Mutating an antibody Fv against a lipoyl-binding domain-containing protein

The target is a lipoyl-binding domain-containing protein from Hyphomicrobiales.

Target sequence: MMDVKVPDNLWATATLPEGVLERWLVPDGATIGAGDPVAAIRLEEALHEVIAPAPGRLAIAAAEGAVMEPGTLLARLDPERTGSA

Starting Fv, with the heavy chain (HC) and light chain (LC) each numbered sequentially: VH: EVQLEESGPELVRPGTSVKISCKASGYTFTDYKMGWVKQRPGHGFEWIGDIDAEDGETTNNEKFRGKAILTADTSSSTAYMQLSSLTSEDSAVYFCARINKPLGVMNYWGQGTSVTVSS VL: DIVLTQAAFSNPVTLGASASISCRSSKSLVDSNGYDALYWYLQKPGQSPQLLIYQAEILASGAPDRFSGSGSGTDFTLRISRVEAEDVGVYYCAQSVDGTRTFGGGTKLEIK

The predicted pose of the binder on its target:
């Protein structure tokens, strides 16, 4: 089980300390690939994607509207074989 | 690293058929769709259709009904597009692009295959 | 069919200035999930299209952060802050609101 967290580098050019999880781009329980976008975070006026660090089945932990800061847990990935088999 | 490698350029005669391949690597082929797009100078981009690599189901642009047939071979991780009854209007660059199923986003593209139909 | 309209050329800009490119849709692009199914692509000469923006405003991971997208429904804008020489090319909007796809005619960015 791997954590999907808000990337630290999203704040590289920001002046505000917090962002908002605005959109989940995939449903809870989805099978995703490494590099797939899974969520979008509003920081100031820009909407930034969060990408999956590895393939797996996504378990959503944060709700849309939640306040985000670096390292906030968004979801977990089960890296074991996924799919309905 | 996700890569889509299309087959090489085609110079063909009117009335013949051509089959373009798009070999995928760096990801699980059956987890995504593959889209096909035509580009001609002065006509921009035209979407041809999408194929789901898992089950072979397609969504097709009605303008290409009878012109383009999309297939996928999961054992070789390769998508194919066959163009039939070629005319000069089919001279174009053809791209494949991987489609993220939940979003429908074309985020990775092949290098393009040039098809030239000449008499 | 949903028609996407773009001007063929941008207003010429100097390097380092901002540029804006517009896309107008004949029909609302809000999909069944409530988001605009609108994309922006850059095609540099001799290259494949590169995704810059999806859902009207989400910056794709390969795109420089000086690109931003805005708009909703039928009117959309791509903005480029601090234009660089490498930004030269043709910018296309595209849509997939009902599973079919159409592209705008493209806007060529000109640097004076």
């Amino acid at each position: 089980m791997m954590d999907v967290k808000v990337p630290d580098n999203l704040w590289a050019t920001a002046t505000l300390p917090e962002g908002v999880l605005e959109r989940w781009l995939v449903p809870d329980g989805a099978t995703i690939g490494a590099g797939d976008p899974v969520a979008a975070i509003r920081l100031e006026e820009a909407l930034h994607e969060v990408i999956a660090p590895a393939p797996g089945r996504l378990a959503i932990a944060a709700a849309e509207g939640a306040v985000m800061e670096p390292g906030t847990l968004l979801a977990r990935l089960d890296p074991e074989r996924t799919g309905s088999a | 690293e996700v890569q889509l490698e299309e087959s090489g350029p085609e110079l063909v005669r009117p009335g013949t058929s051509v089959k373009i391949s798009c070999k995928a690597s760096g990801y699980t082929f059956t987890d995504y769709k593959m889209g096909w797009v035509k580009q001609r100078p002065g006509h921009g981009f035209e979407w041809i259709g999408d194929i789901d690599a898992e089950d072979g189901e397609t969504t097709n642009n009605e303008k290409f009904r009878g012109k383009a047939i999309l297939t996928a071979d999961t054992s070789s991780s390769t998508a194919y597009m066959q163009l039939s009854s070629l005319t000069s209007e089919d001279s174009a660059v053809y791209f494949c692009a991987r489609i993220n199923k939940p979003l429908g986003v074309m985020n990775y593209w092949g290098q393009g295959t040039s098809v030239t139909v000449s008499s | 069919d949903i028609v996407l309209t773009q001007a063929a050329f941008s207003n010429p800009v100097t390097l380092g200035a901002s540029a804006s490119i517009s896309c107008r849709s004949s029909k609302s692009l809000v999909d069944s999930n409530g988001y605009d199914a609108l994309y922006w692509y850059l095609q540099k000469p001799g290259q494949s299209p590169q995704l810059l923006i999806y859902q009207a405003e989400i910056l794709a991971s390969g795109a420089p952060d000086r690109f931003s997208g805005s708009g909703s429904g039928t009117d959309f804008t791509l903005r480029i802050s601090r234009v660089e020489a490498e930004d030269v090319g043709v910018y296309y909007c595209a849509q997939s609101v009902d599973g079919t796809r159409t592209f705008g005619g493209g806007t060529k960015l000109e640097i004076k």

All structures here are predicted, and every verdict on binding is computed from them rather than measured.

The first design, HC Y32E + HC P102L + LC Y54R, is predicted to be deleterious relative to the starting Fv. HC Y32 in CDR-H1 hydrogen-bonds to and packs against target D36, whereas glutamate puts a like charge beside it. The framework residue LC Y54 lies against target L25, P37 and E49 and hydrogen-bonds to E49, but arginine retains only the P37 contact. HC L102 touches target V26 as proline did. Polar contacts gained elsewhere apparently do not compensate.

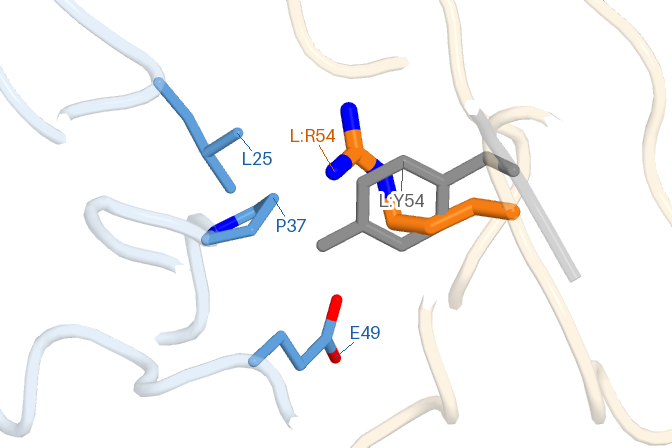
LC Y54R near target L25, P37 and E49, with the old side chain gray, the new one orange and target residues blue. Each close-up shows one of several predicted models, with close polar atoms joined by dashes; the text follows the consensus of the predictions, so the two can differ.

LC E57D + LC S61T, both in CDR-L2, is predicted to be neutral and is not retained. The shorter aspartate keeps the salt bridges to target R23 and R42 and remains near the like-charged E22, although it stops packing on R23 and L47. Threonine preserves the backbone and side-chain hydrogen bonds to target E49. Conserving the polar chemistry seems sufficient here.

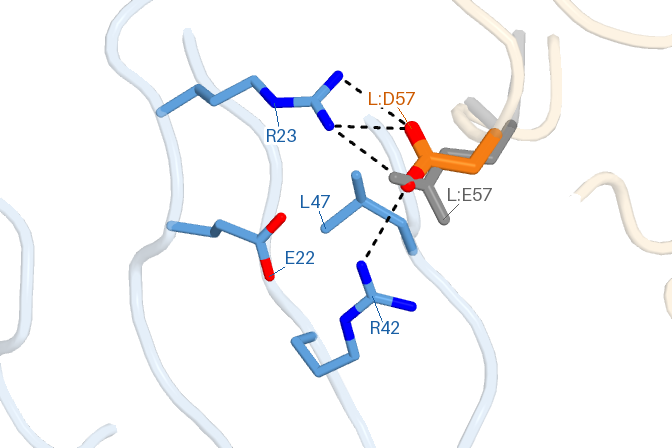
LC E57D with target E22, R23, R42 and L47.

With LC Y35W in CDR-L1, the calculation shows no clear preference, so tyrosine stays. The larger ring extends the contact from target R23 to W24 and L25. However, LC Y54 loses its packing on target L25 and LC Q55 its hydrogen bond to target R23, so gains and losses may cancel.

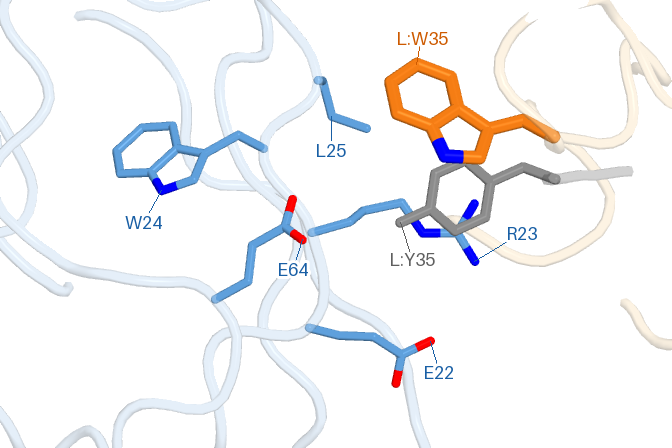
LC Y35W with target E22, R23, W24, L25 and E64.

HC L103P + LC Q55T + LC S61K is strongly disfavored by the calculation. Proline removes the hydrophobic contact between HC L103, in CDR-H3, and target L25. LC T55 still hydrogen-bonds to target R23. LC K61 packs against target E49 and I51 and keeps the backbone hydrogen bond, but loses serine's side-chain bond to E49 without forming a salt bridge. Either loss could contribute.

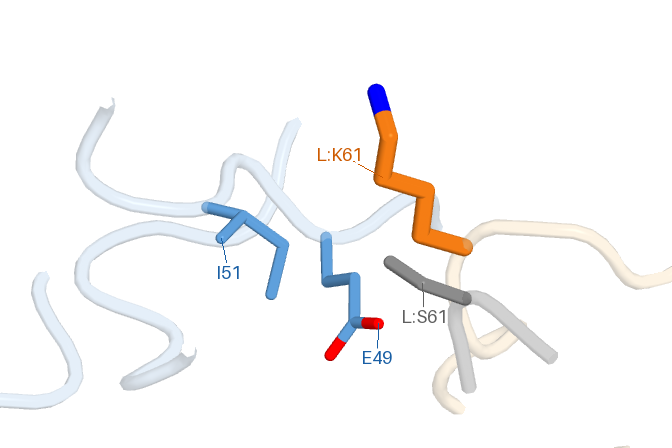
LC S61K beside target E49 and I51.

On its own, LC S61D is predicted to be deleterious. The backbone hydrogen bond to target E49 survives, but a hydroxyl that bonded to this glutamate gives way to a carboxylate of the same charge. The lost bond and the repulsion probably both count.

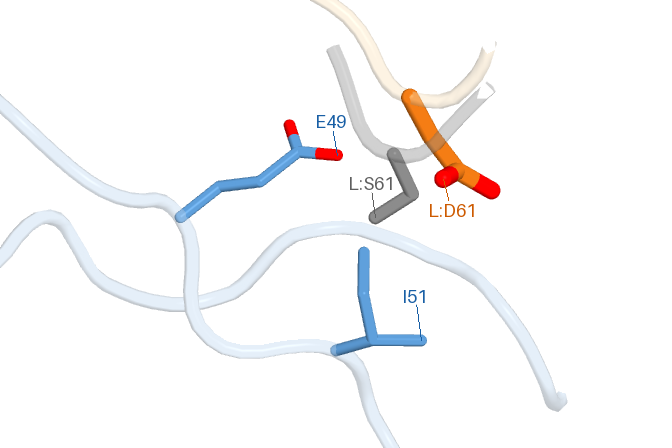
LC S61D beside target E49 and I51.

The calculation strongly disfavors LC Y54W + LC I58K, and the complex cannot be modelled with confidence. In the starting Fv, LC I58 in CDR-L2 rests on target L25, A40, L47 and E49, sharing part of this surface with LC Y54. Added bulk and charge may disrupt that close packing, but the new contacts are unknown.

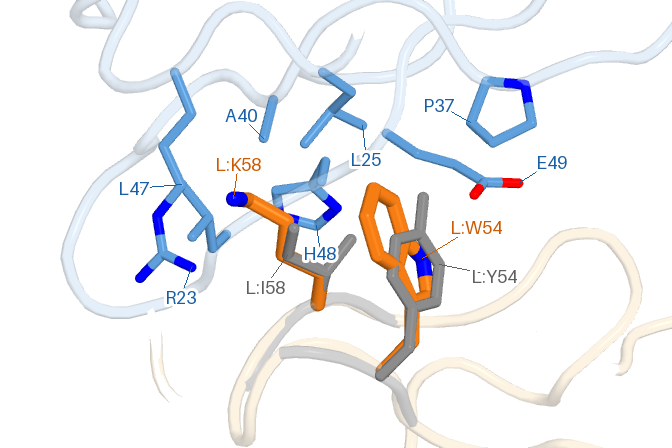
LC Y54W + LC I58K laid onto the earlier design's pose, with target R23, L25, P37, A40, L47, H48 and E49.

LC A60S is predicted to be beneficial and becomes the best design so far. This CDR-L2 residue only grazes target E49, whether it is alanine or serine, so the contacts do not explain the gain. Subsequent designs carry LC S60.

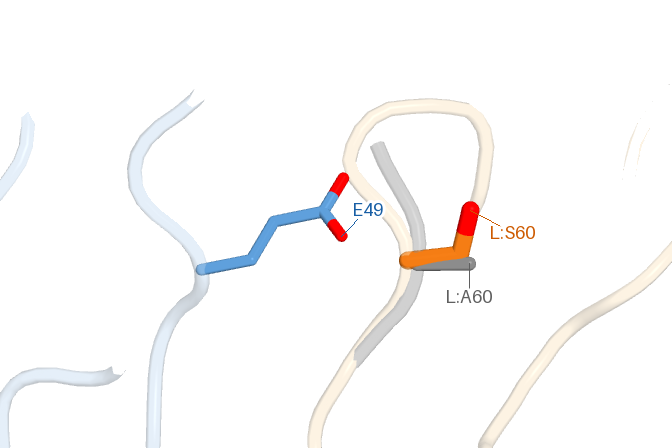
LC A60S near target E49.

Against this new reference, HC P102L + LC Y54E + LC S61Y is disfavored. Glutamate gives up the packing and hydrogen bond of LC Y54 and brings a negative charge close to target E49, a plausible source of the penalty. LC Y61 reaches target I51 but lacks serine's side-chain bond to E49, while HC L102 again maintains the contact with target V26.

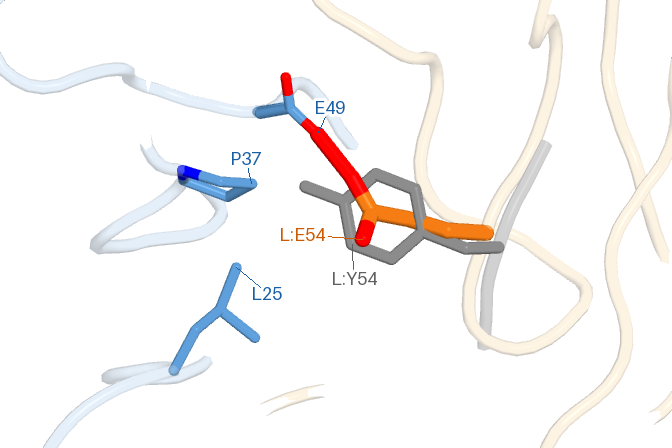
LC Y54E with target L25, P37 and E49.

For LC Y35T, the predicted effect is deleterious. Tyrosine packs against target R23, which the short threonine hardly reaches. Together with the neutral tryptophan result, this suggests that the position needs a side chain large enough to lie against the arginine.

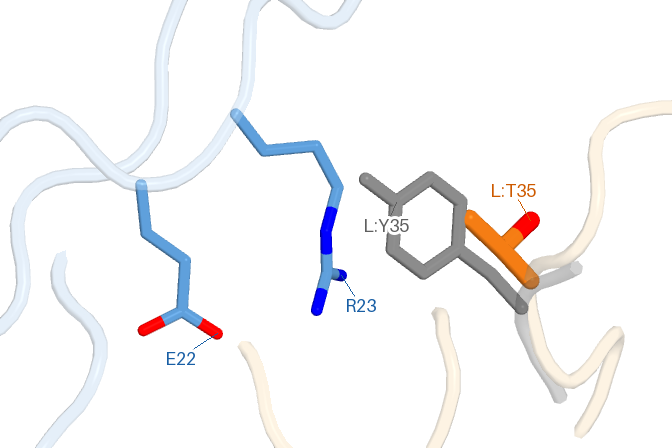
LC Y35T near target E22 and R23.

HC Y32T is disfavored by the calculation. Although threonine has a hydroxyl, it makes neither the hydrogen bond nor the packing contact that tyrosine makes with target D36, presumably because it is too short. HC L103 also loses a contact with target P37 that it has in the best design so far.

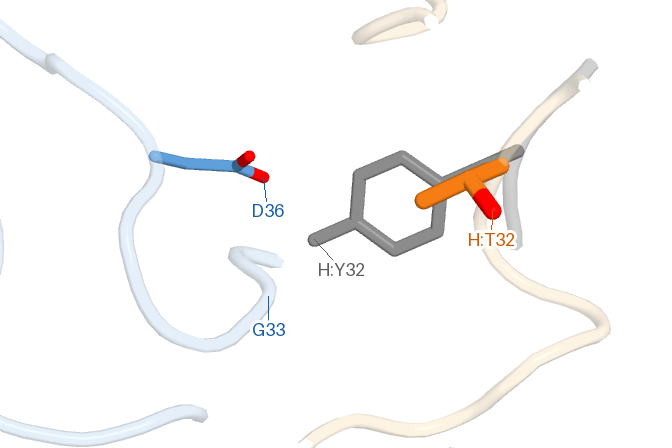
HC Y32T near target G33 and D36.

The combination HC R98N + HC L103M + LC S61N is predicted to be strongly deleterious. In CDR-H3, the shorter, uncharged HC N98 abandons the salt bridge to target D36. HC M103 holds target L25 but not P37, and LC N61 keeps the backbone bond to target E49 but not the side-chain bond. The salt bridge may be the costliest loss, though this design does not isolate it.

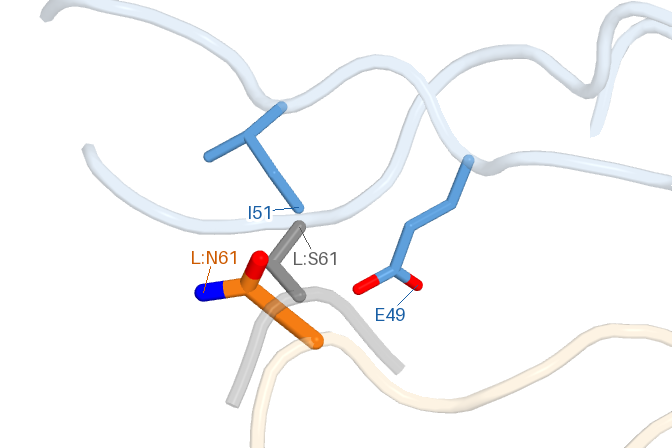
LC S61N beside target E49 and I51.

The calculation disfavors HC Y32G + LC S61V. Glycine leaves target D36 without its aromatic partner, and HC L103 again loses touch with target P37. Valine resembles threonine in shape and adds packing on target I51, but has no hydroxyl to offer E49. Both mutations thus remove a hydrogen bond to a target carboxylate, which may account for the outcome.

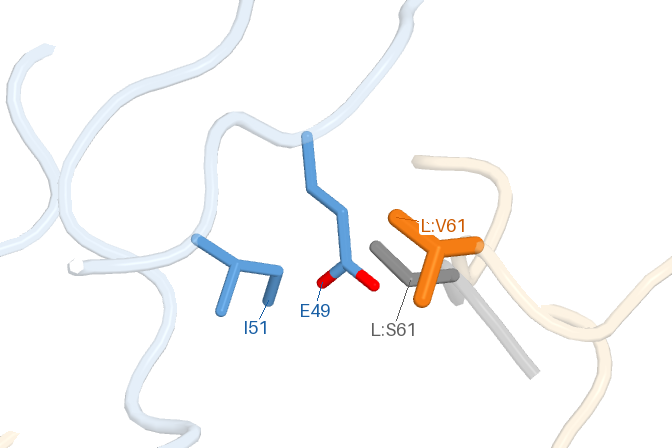
LC S61V beside target E49 and I51.

HC N107R + LC Q55E is favored by the calculation, and both mutations join LC S60 in the best design so far. HC N107 in CDR-H3 has no persistent contact, whereas arginine forms a salt bridge with target E49. In CDR-L2, LC E55 turns a hydrogen bond with target R23 into a salt bridge, while LC E57 gives up its own bridge to that arginine. The framework residue LC D65 also gains a hydrogen bond to target T13. Better charge pairing is the likely explanation, although the share of each mutation is unknown.

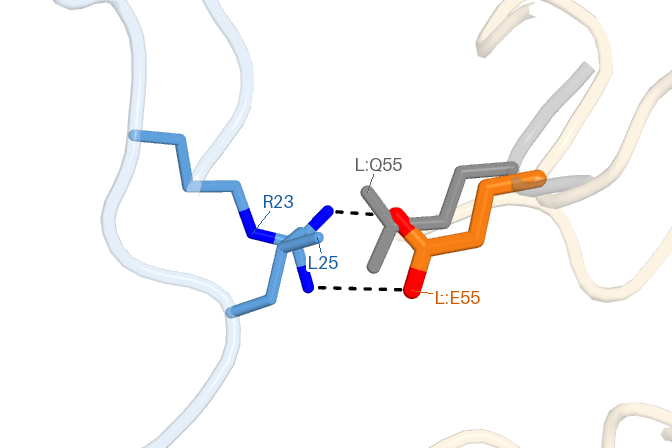
LC Q55E with target R23 and L25.

In this background, LC Y54K is predicted to be strongly deleterious. Lysine forms a salt bridge with target E49 but gives up the tyrosine's packing on L25, P37 and E49. The loss spreads, as HC L103 leaves target L25 and P37 and LC S61 loses its side-chain bond to target E49. The ring appears to support neighboring contacts in a way that a complementary charge cannot.

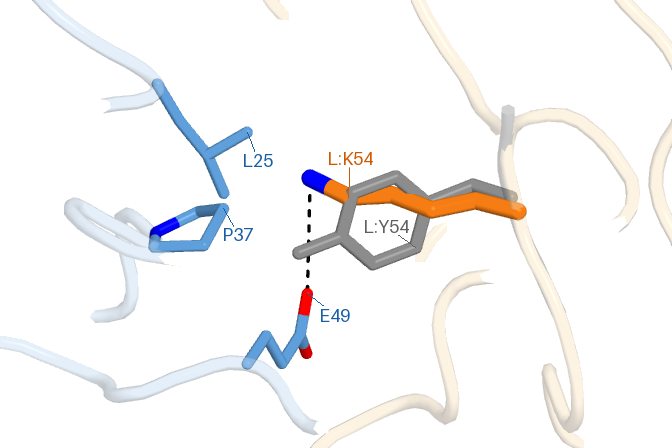
LC Y54K with target L25, P37 and E49.

A large predicted penalty accompanies HC Y32W + LC L59F. Tryptophan still packs against target D36 but does not reproduce the tyrosine's hydrogen bond. In CDR-L2, LC F59 retains the backbone-to-backbone bond with target L47. The contacts of HC L103 with target P37 and of LC D65 with target T13 disappear, so the bulkier residues may shift the fit, though neither can be singled out.

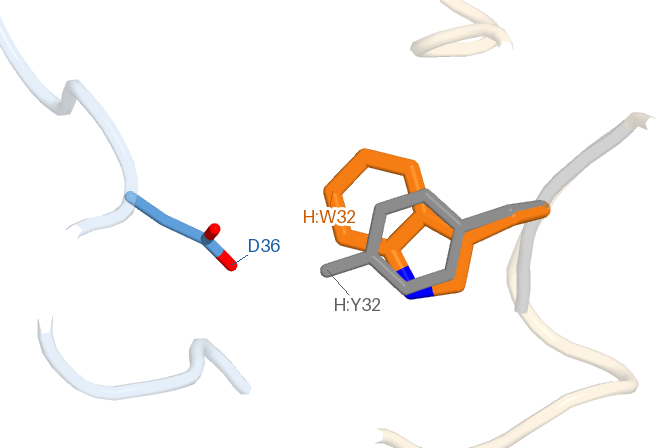
HC Y32W near target D36, with the old binder laid onto the new pose.

HC L103Y + LC Y54A + LC S61G is disfavored. Despite its size, HC Y103 makes no lasting contact where leucine packed against target L25 and P37. LC A54 only brushes target E49, and LC G61 holds that residue through the backbone alone. New heavy-chain contacts with target A34, G35 and P37 seem insufficient to replace the lost packing and hydrogen bonds.

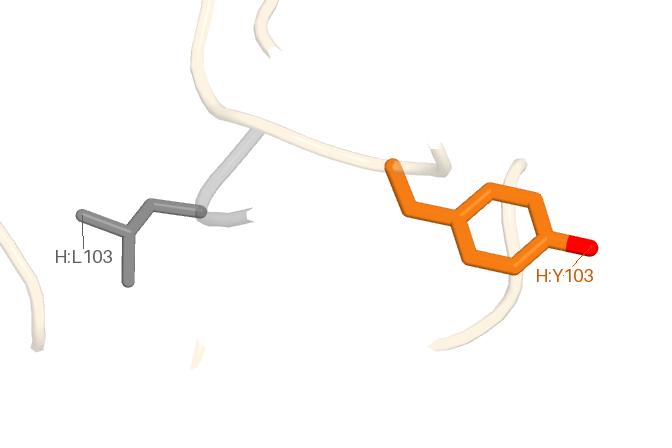
HC L103Y, with the old binder laid onto the new pose and no target residue close enough to be drawn.

HC N100W + LC S32D + LC R101Y is predicted to be beneficial, and all three mutations enter the best design so far. HC N100 in CDR-H3 scarcely meets target D36 and P37, whereas tryptophan packs against V26, D36 and P37 and hydrogen-bonds to D36. HC L103 loses its P37 contact. LC positions 32 (CDR-L1) and 101 (CDR-L3) make no stable contact before or after. The contacts therefore point toward the tryptophan, but indirect effects of the other two mutations cannot be excluded.

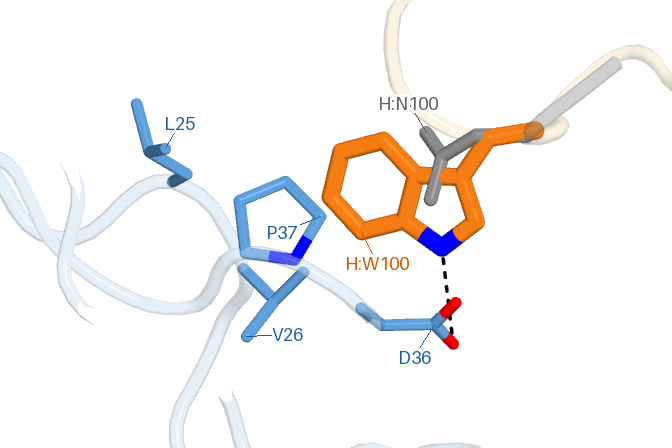
HC N100W with target L25, V26, D36 and P37.

The calculation strongly disfavors LC I58K as a single mutation. Lysine still lies against target L25, A40 and L47, but it loses the E49 contact and brings a positive charge near R23. LC Y54 also stops packing on target L25. This largely nonpolar patch bordered by an arginine appears poorly suited to lysine, which agrees with the outcome of LC Y54W + LC I58K.

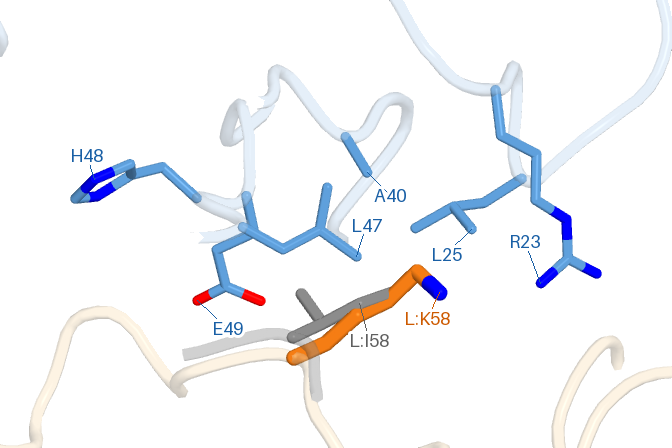
LC I58K with target R23, L25, A40, L47, H48 and E49.

The best design overall carries HC N100W + HC N107R + LC S32D + LC Q55E + LC A60S + LC R101Y. It is strongly favored over the starting Fv, and its interface is predicted with confidence.

Final sequence: VH: EVQLEESGPELVRPGTSVKISCKASGYTFTDYKMGWVKQRPGHGFEWIGDIDAEDGETTNNEKFRGKAILTADTSSSTAYMQLSSLTSEDSAVYFCARIWKPLGVMRYWGQGTSVTVSS VL: DIVLTQAAFSNPVTLGASASISCRSSKSLVDDNGYDALYWYLQKPGQSPQLLIYEAEILSSGAPDRFSGSGSGTDFTLRISRVEAEDVGVYYCAQSVDGTYTFGGGTKLEIK

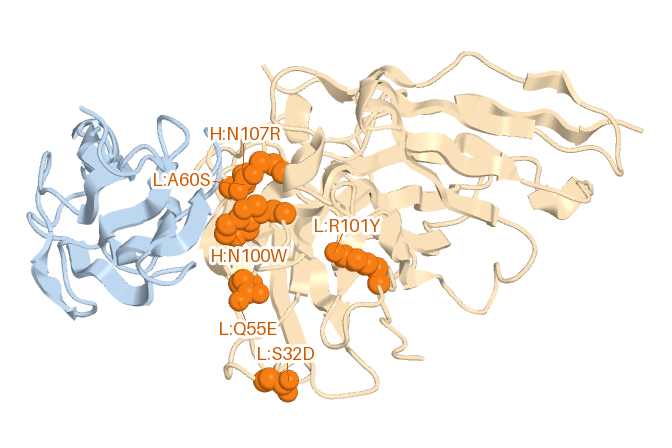
The final complex, with the target pale blue, the binder pale orange and side chains that differ from the start as orange spheres.

For this target, the predictions favor a hydrophobic center surrounded by matched polar partners. The surface formed by target L25, V26, P37, A40 and L47 takes aromatic residues at LC 54 (tyrosine) and HC 100 (tryptophan), and aliphatic ones at LC 58 (isoleucine) and HC 103 (leucine). Target D36 is met by HC Y32, HC R98 and HC W100. Target E49 is met by LC Y54, HC R107 and a small hydroxyl residue at LC 61, either serine or threonine. Target R23 and R42 suit acidic residues at LC 55 and LC 57, with an aromatic ring at LC 35 lying against R23, while the LC L59 backbone pairs with target L47. The preferences at HC 98, 100, 103 and 107 and LC 55 and 57 are less certain, because these positions change only in combination with others.

The calculation argues against charged residues at LC 54 or lysine at LC 58, even where a salt bridge results, and against acidic side chains facing target D36 or E49. It also disfavors shortening HC Y32 or LC Y35, and every design that removes the hydroxyl at HC 32 or LC 61.